Researcher: The target is the Clp ATPase C-terminal domain-containing protein from Leptotrichia wadei.

Target sequence: MIEFSHLNKKDLSQIVDLMLIEVNKTLSKKEIDLAVSDAAKEFLTEEGYDGVMGVRPLRRVIEQQIRNNVTDFHLENLDAKHLIADLEDGVLVIKEKS

Starting nanobody, numbered sequentially: QVQLVESGGGLVQPGGSLRLSCAASRSLSDFFSVGWYRQAPGKERESVASHFIGGITYYADSVKGRFTISRDNAKNTVYLQMNSLKPEDTAVYYCTTEEAETFSESWGQGTQVTVSS

This is the structural model for those sequences.
């Protein structure tokens, strides 16, 4: 019998990884790939948990911090295809990779 | 674009058990997560249990050890086994899903669970 417990930081980090895989599936249809730095991932993990709402805030954070920012960056940089989400001065930013 | 139909709610005495079911109109493999929320009168909705793609499960602290989420992929059905029920578990229980890729939420109509002497 597997013991069930509430999510810890490790489990939240795994869920973030799985969510980013799903995000990349939709981005790949536009030939975009998105890397996420370790710092950005930690930020998403910390912002995305609420003891009452579970991981529902994480969905909201991913949509606001990742999808919206990638869309905005792409509209201003139509040729950039290899992107990275990084944490700069406490703010998640999208940049062209390398 | 998914229909979710909950069943299994009812009146039960403290210490009793109920099993909630949620039949989905589509394959459960389409969803990033499936789960249960509840809302007691005068309170905000709260997450009860979730089953994520990849096998991770979540339980609220208030139900841990008493409630078990499970799924039957062949029947497109999610279950919540509720044991050792307490009056504070009284609420409307909602089945929820999040789509893979988009994370769009869907909610059932809810099933009432009442725990009372």
């Amino acid at each position: 019998m597997i013991e069930f417990s509430h999510l810890n930081k490790k489990d939240l980090s795994q869920i973030v990884d799985l969510m980013l895989i799903e995000v990349n599936k939709t981005l790949s249809k536009k030939e975009i790939d998105l890397a996420v730095s370790d710092a950005a991932k930690e930020f998403l993990t910390e912002e995305g948990y609420d003891g009452v709402m579970g991981v529902r805030p994480l969905r909201r954070v991913i949509e606001q911090q990742i999808r919206n920012n990638v869309t905005d960056f792409h509209l201003e940089n139509l040729d950039a295809k290899h992107l990275i989400a990084d944490l700069e001065d406490g703010v998640l930013v999208i940049k062209e990779k390398s | 674009q998914v229909q979710l139909v909950e069943s299994g709610g009812g009146l039960v005495q403290p210490g009793g058990s109920l099993r909630l079911s949620c039949a989905a109109s589509r394959s459960l493999s389409d969803f990033f997560s499936v789960g249960w929320y509840r809302q007691a009168p005068g309170k905000e909705r709260e997450s009860v249990a979730s089953h994520f793609i990849g096998g991770i499960t979540y339980y609220a602290d208030s139900v841990k050890g008493r409630f078990t989420i499970s799924r039957d992929n062949a029947k497109n059905t999610v279950y919540l086994q509720m044991n050792s029920l307490k009056p504070e578990d009284t609420a409307v229980y909602y089945c929820t899903t999040e789509e893979a890729e988009t994370f769009s939420e869907s909610w059932g109509q809810g099933t009432q669970v009442t725990v009372s002497s």

Modeller: All structures and outcomes here are computed, not measured.

Researcher: The binder's CDR3 residue Phe103 packs against target Met19, Glu22 and Arg59. Does Phe103Ile enhance binding?

Modeller: No, predicted binding is essentially unaltered, so the baseline stays. The pose shifts and isoleucine lies against target Arg59 and Glu63, apparently an even trade.

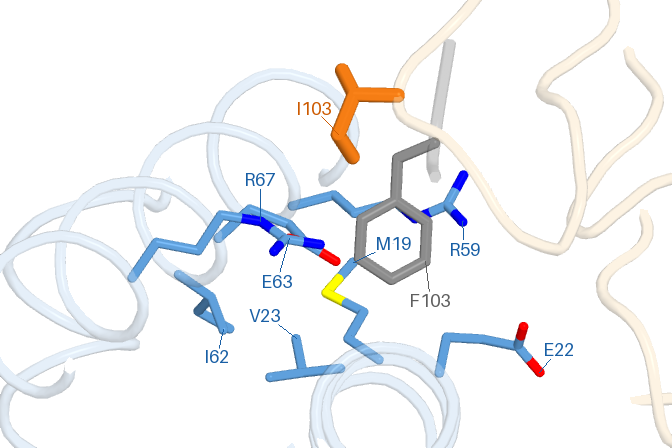
Phe103Ile near target Met19, Glu22, Arg59 and Glu63, with the old side chain gray, the new orange and target residues blue. Dashes in these pictures mark polar contacts in a single prediction; the text follows the consensus of the predictions, so the two can differ.

Researcher: Ile53, in CDR2, rests on target Leu18. Glu101 forms a salt bridge with target Lys29 but sits near like-charged Glu22. How would you classify Ile53Tyr/Glu101Gln?

Modeller: Predicted binding decreases. No reliable pose emerges, so either tyrosine's bulk or the missing charge could be responsible.

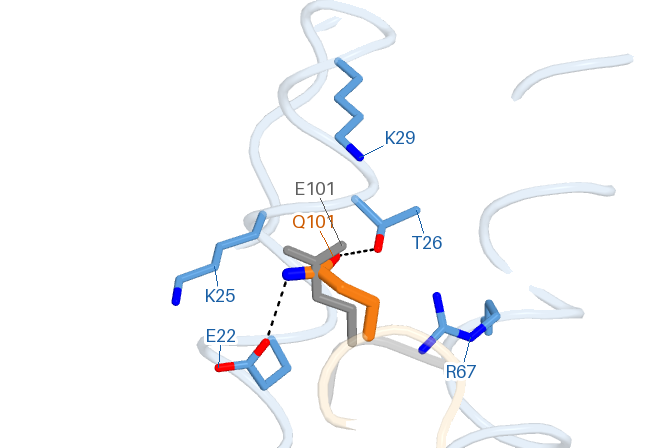
Glu101Gln near target Glu22 and Lys29.

Researcher: Asp30, in CDR1, has no lasting contact, while Glu105 pairs with target Arg56 and Arg59. What does Asp30Tyr/Glu105Tyr do?

Modeller: It greatly impairs predicted binding, and the model cannot settle on a pose. Tyrosine cannot form those salt bridges, a plausible cause.

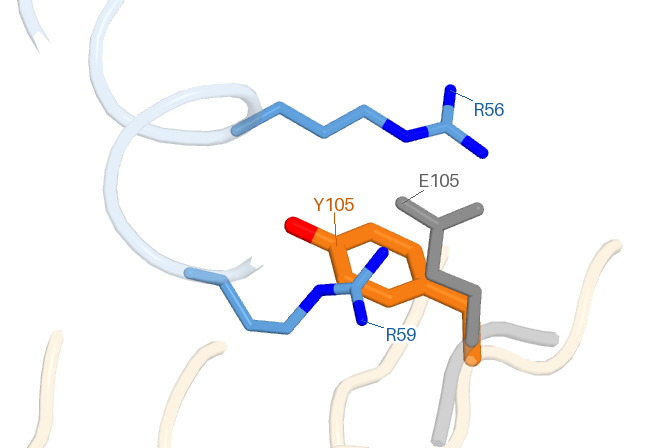
Glu105Tyr near target Arg56 and Arg59.

Researcher: Would Glu101Trp/Glu105Ile, replacing both those salt-bridging glutamates, lose grip?

Modeller: Yes, the predicted grip loosens sharply, with no dependable pose. Hydrophobic side chains probably suit these positively charged partners poorly.

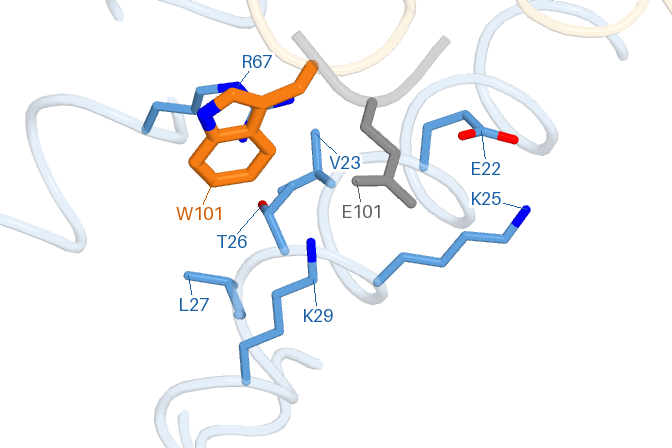
Glu101Trp, laid onto the baseline pose, near target Glu22, Lys25 and Lys29.

Researcher: Tyr59 grazes target Phe4 and Ser5, and Thr102 grazes target Glu63 and Arg67. Tighter or looser after Tyr59Lys/Thr102Ile?

Modeller: Neither, in the prediction. Lysine finds no steady partner and isoleucine just brushes target Arg59, so both positions seem peripheral.

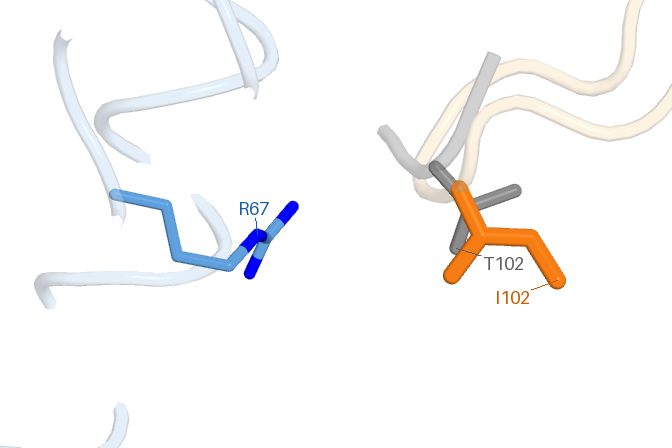
Thr102Ile near target Arg67.

Researcher: Ala100, in CDR3, hardly reaches target Glu22. Will Ala100His bind worse?

Modeller: No, it is predicted to bind better and becomes the baseline. Histidine packs against Glu22 and hydrogen-bonds to it, likely supplying the reach and donor that alanine lacks. The pose also shifts, bringing binder Tyr58 onto target Ile15 and Val55.

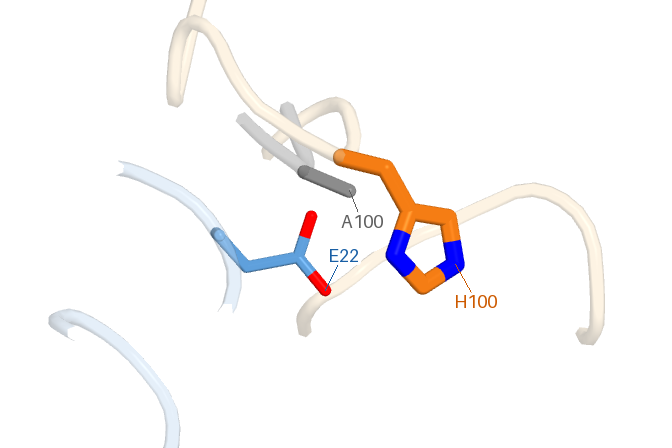
Ala100His beside target Glu22.

Researcher: Ser50, in CDR2, brushes target Val55, and Glu101 still pairs with target Lys29. Does Ser50Lys/Glu101Gln enhance binding?

Modeller: No, predicted binding diminishes. Lysine gains no real contact, and glutamine reduces the salt bridge to a hydrogen bond. The lost charge may matter, though lysine near a hydrophobic valine could also cost something.

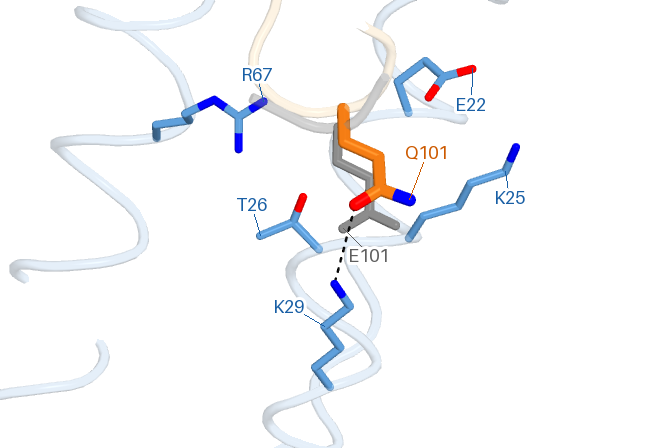
Glu101Gln near target Glu22, Lys25 and Lys29.

Researcher: Phe32, in CDR1, covers target Leu18, Met19 and Glu22. Tyr58, in CDR2, packs against target residues including Ile15, Gly54 and Val55. How would you classify Phe32Gly/Tyr58Asp?

Modeller: A large predicted decrease, without a trustworthy pose. Removing both rings probably strips the cover from a largely hydrophobic surface, though their shares cannot be separated.

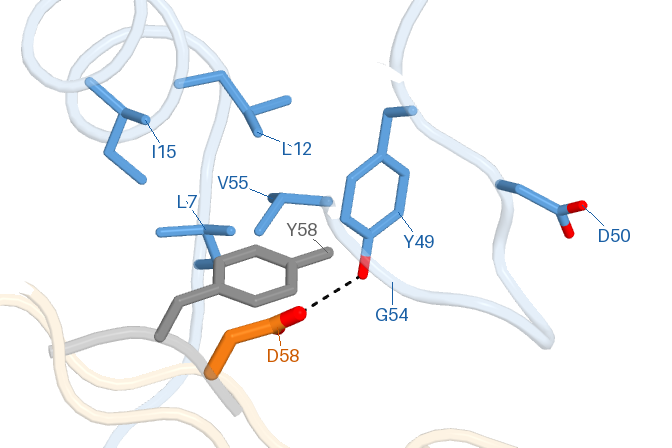
Tyr58Asp near target Ile15, Tyr49, Gly54 and Val55.

Researcher: Ile56, in CDR2, touches target Leu18, and Phe103 lies on target Met19, Glu22 and Arg59. What does Ile56Phe/Phe103Met do?

Modeller: It leaves predicted binding about unchanged. Phe56 meets target Gln14 and Leu18, while Met103 lies along target Arg59, Arg60 and Glu63. Both sites seem to tolerate other nonpolar shapes.

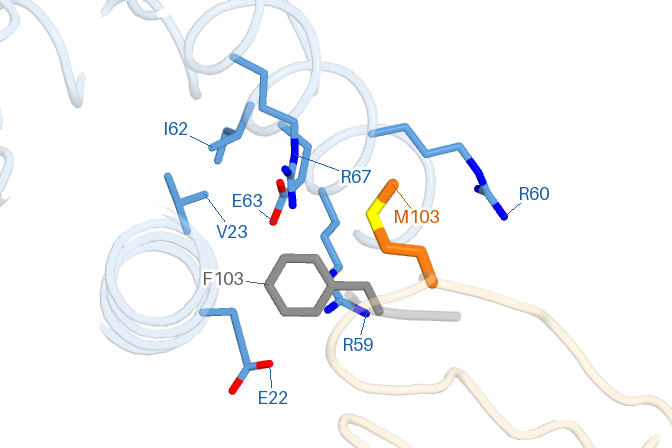
Phe103Met near target Arg59, Arg60 and Glu63.

Researcher: With Ile53 on target Leu18 and Phe103 placed as before, would Ile53Ser/Phe103Ile lose grip?

Modeller: No, the predicted grip tightens, making this the baseline. Ser53 only skims Leu18, and Ile103 packs against target Arg59, Arg60 and Glu63. Binder Tyr37 and Ser47 gain hydrogen bonds to the target backbone at Met53 and Val52. Those also appear in the previous trial without benefit, and Phe103Ile alone is neutral on the starting design. Serine or the combination may help, but the contacts don't settle it.

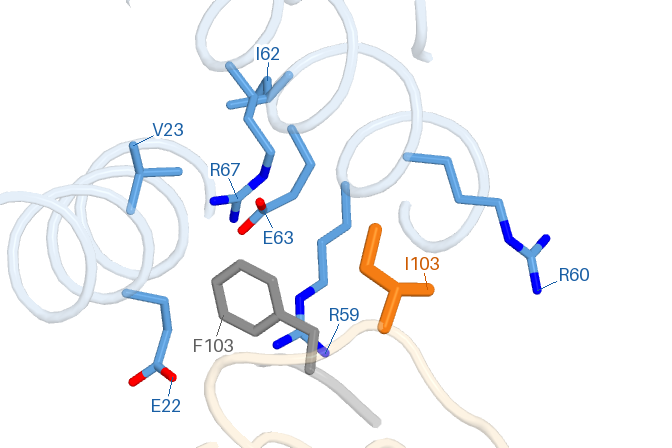
Phe103Ile near target Arg59, Arg60 and Glu63.

Researcher: Asp30 still has no steady partner. Tighter or looser after Asp30Ser?

Modeller: Neither, by the prediction. Serine finds no partner either. This position seems unimportant, which points toward Glu105Tyr in the earlier Asp30Tyr/Glu105Tyr trial.

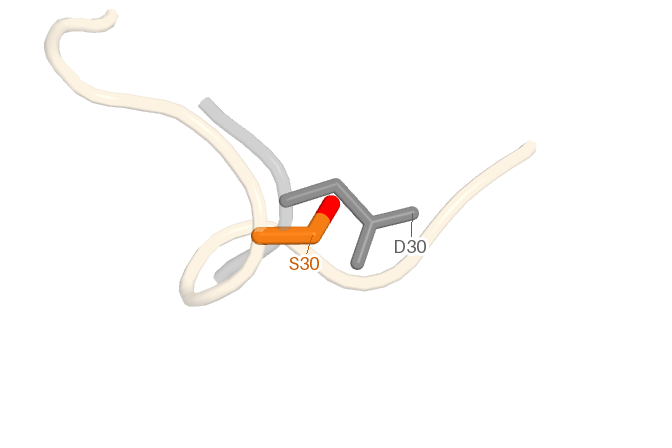
Asp30Ser, with no target residue close enough to draw.

Researcher: Ser33, in CDR1, grazes target Arg56, and Glu105 now bridges target Arg56 and Arg60. Will Ser33Tyr/Glu105Trp bind worse?

Modeller: Yes, far worse in the prediction, with no convincing pose. Two large rings may crowd Arg56 while depriving it of an acidic partner.

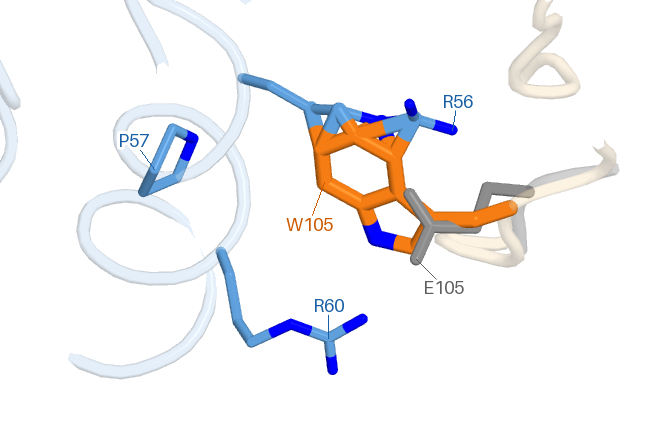
Glu105Trp near target Arg56, Pro57 and Arg60.

Researcher: Thr96, in CDR3, packs against target Arg56 and hydrogen-bonds to it. Does Thr96Gln enhance binding?

Modeller: No, predicted binding drops steeply. Glutamine scarcely touches Arg56, and binder Tyr37 and Ser47 lose contacts with target Met53. This single edit suggests the site needs threonine's compact shape and hydroxyl, not just polarity.

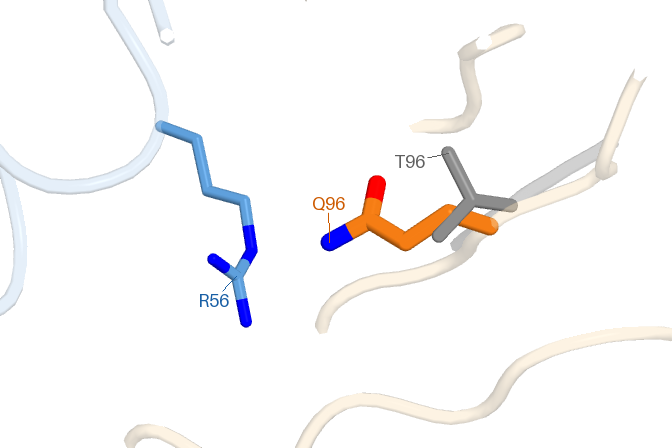
Thr96Gln beside target Arg56.

Researcher: Phe52, in CDR2, covers target Ile15, Leu18 and Val55, and Glu101 pairs with target Lys29. How would you classify Phe52Ile/Glu101Asn?

Modeller: Predicted binding decreases. Isoleucine retains only Ile15. Asparagine hydrogen-bonds to target Glu22, Thr26 and Arg67, but the salt bridge is gone. Those bonds apparently cannot make up for the reduced packing, the lost charge, or both.

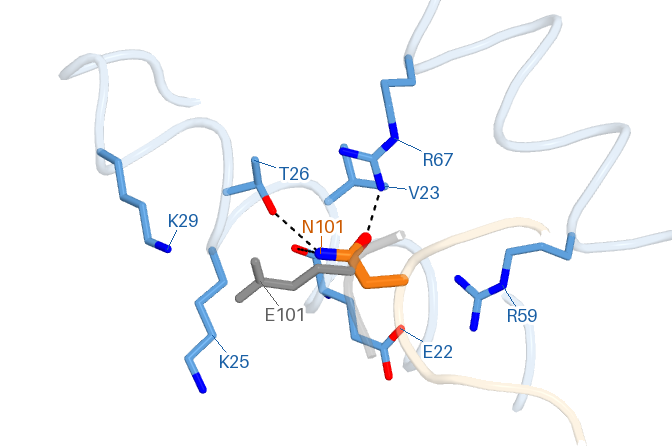
Glu101Asn near target Glu22, Thr26, Lys29 and Arg67.

Researcher: Ser33 sits by target Arg56, and Ile56 now touches target Gln14, Ile15 and Leu18. What does Ser33Lys/Ile56Phe do?

Modeller: It severely impairs predicted binding, leaving the pose uncertain. Phe56 is tolerated in an earlier trial, so the likelier cause is a long, positive lysine beside Arg56.

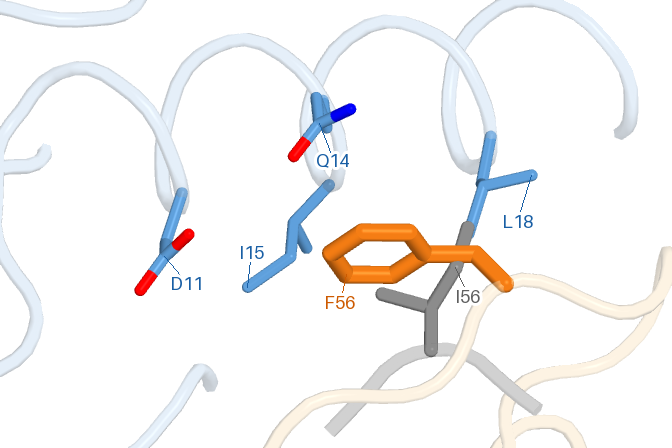
Ile56Phe near target Gln14, Ile15 and Leu18.

Researcher: Would Ser33Arg/Tyr59Phe lose grip? Besides Ser33 near target Arg56, it replaces a tyrosine that only brushes target Asn8.

Modeller: Yes, the predicted grip loosens greatly. Arg33 puts like charge beside Arg56, which loses its contacts with binder Thr96, while Phe59 has no steady contact. Tyrosine, lysine and arginine at 33 all accompany large losses, suggesting limited room, with repulsion adding to it for the latter two.

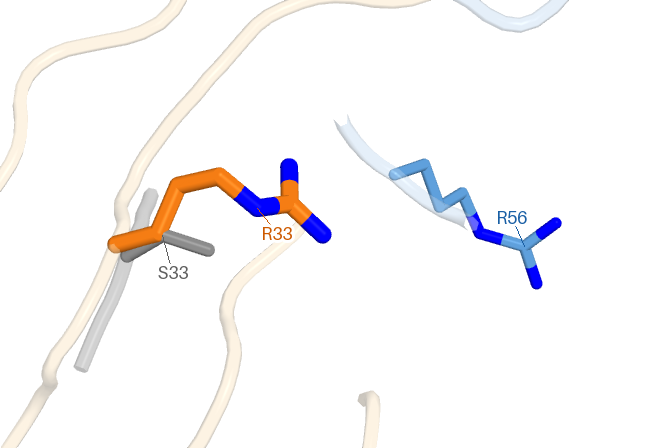
Ser33Arg beside target Arg56.

Researcher: Tyr58 hydrogen-bonds to target Tyr49, and Glu98, in CDR3, pairs with target Arg56 and Arg59. Tighter or looser after Tyr58Phe/Glu98Arg?

Modeller: Much looser, as modelled, with no reliable pose. Reversing the charge against two arginines is the likelier cause, although the missing hydroxyl may contribute.

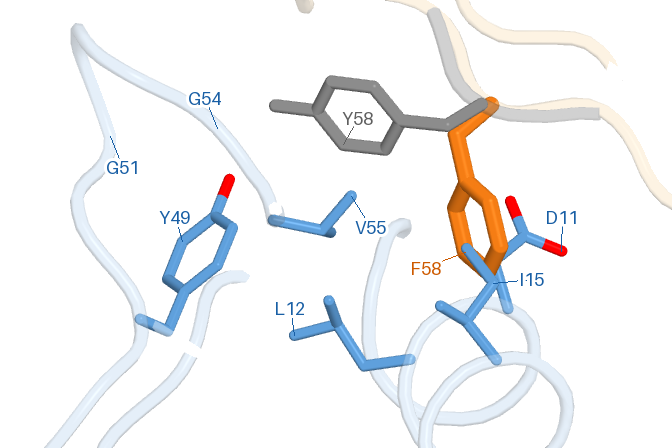
Tyr58Phe, laid onto the baseline pose, near target Ile15, Tyr49 and Val55.

Researcher: Ile56 packs against target Gln14, Ile15 and Leu18, while Ser104, in CDR3, has no lasting contact. Will Ile56Val/Ser104Glu bind worse?

Modeller: No, it is predicted to bind better and becomes the baseline. Valine keeps only Leu18 and Glu104 has no steady partner, but binder Glu98 and His100 gain contacts with target Arg59. Extra negative charge near the arginines might help, though neither edit is isolated.

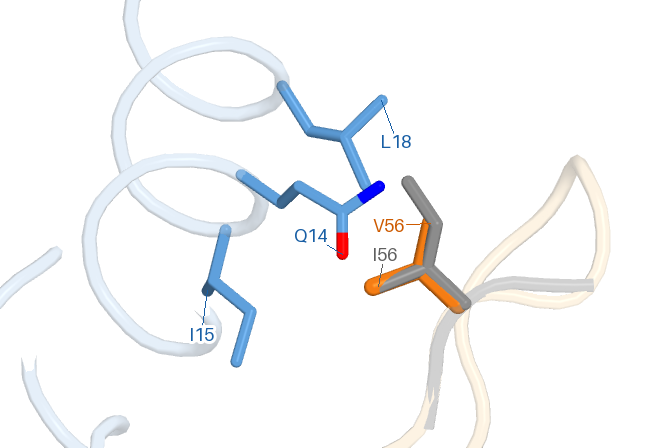
Ile56Val near target Gln14, Ile15 and Leu18.

Researcher: Thr97 grazes target Arg56, while Glu105 packs against it and forms salt bridges with it and Arg60. Does Thr97Glu/Glu105Asp enhance binding?

Modeller: No, predicted binding diminishes. Glu97 adds no real contact, and the shorter Asp105 keeps both salt bridges but loses the packing. Those new contacts with Arg59 also disappear. Reach seems to matter alongside charge.

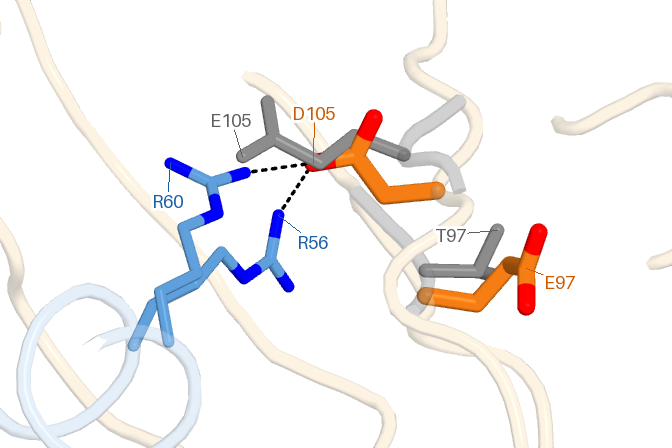
Thr97Glu/Glu105Asp near target Arg56 and Arg60.

Researcher: Which design is best overall?

Modeller: The one carrying Ile53Ser/Ile56Val/Ala100His/Phe103Ile/Ser104Glu. It is predicted to bind far better than the start, with moderate confidence in its interface.

Its sequence: QVQLVESGGGLVQPGGSLRLSCAASRSLSDFFSVGWYRQAPGKERESVASHFSGGVTYYADSVKGRFTISRDNAKNTVYLQMNSLKPEDTAVYYCTTEEHETIEESWGQGTQVTVSS

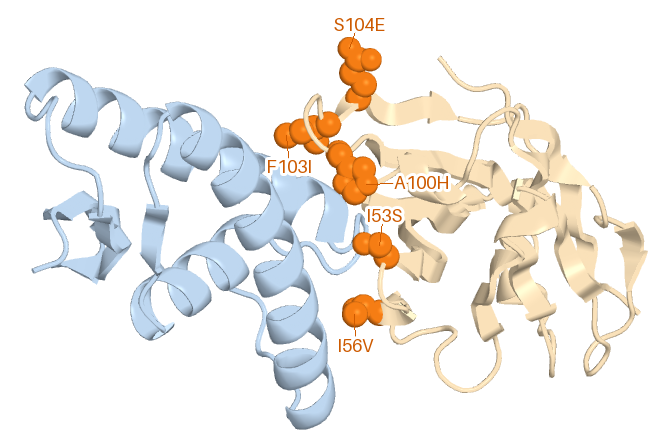
The final complex, with the target pale blue, the binder pale orange and changed side chains as orange spheres.

Researcher: What does this target want from a binder?

Modeller: The predictions favor aromatic binder residues at 32, 52 and 58, covering target Ile15, Leu18, Met19 and the loop around Gly54, with framework Tyr37 and Ser47 bonding to that loop's backbone. Target Arg56, Arg59 and Arg60 suit the binder's Glu98 and Glu105, compact Thr96 and nonpolar Ile103. Binder His100 supplies a hydrogen bond to target Glu22, and Glu101 a countercharge to target Lys29. Small side chains suffice at binder positions 53 and 56.

The predictions disfavor bulk or positive charge at binder position 33, lengthening Thr96, shrinking the aromatics, and neutralizing, reversing or shortening those glutamates. Of these cautions, only the one about Thr96 rests on a single edit; the others are inferred from pairs.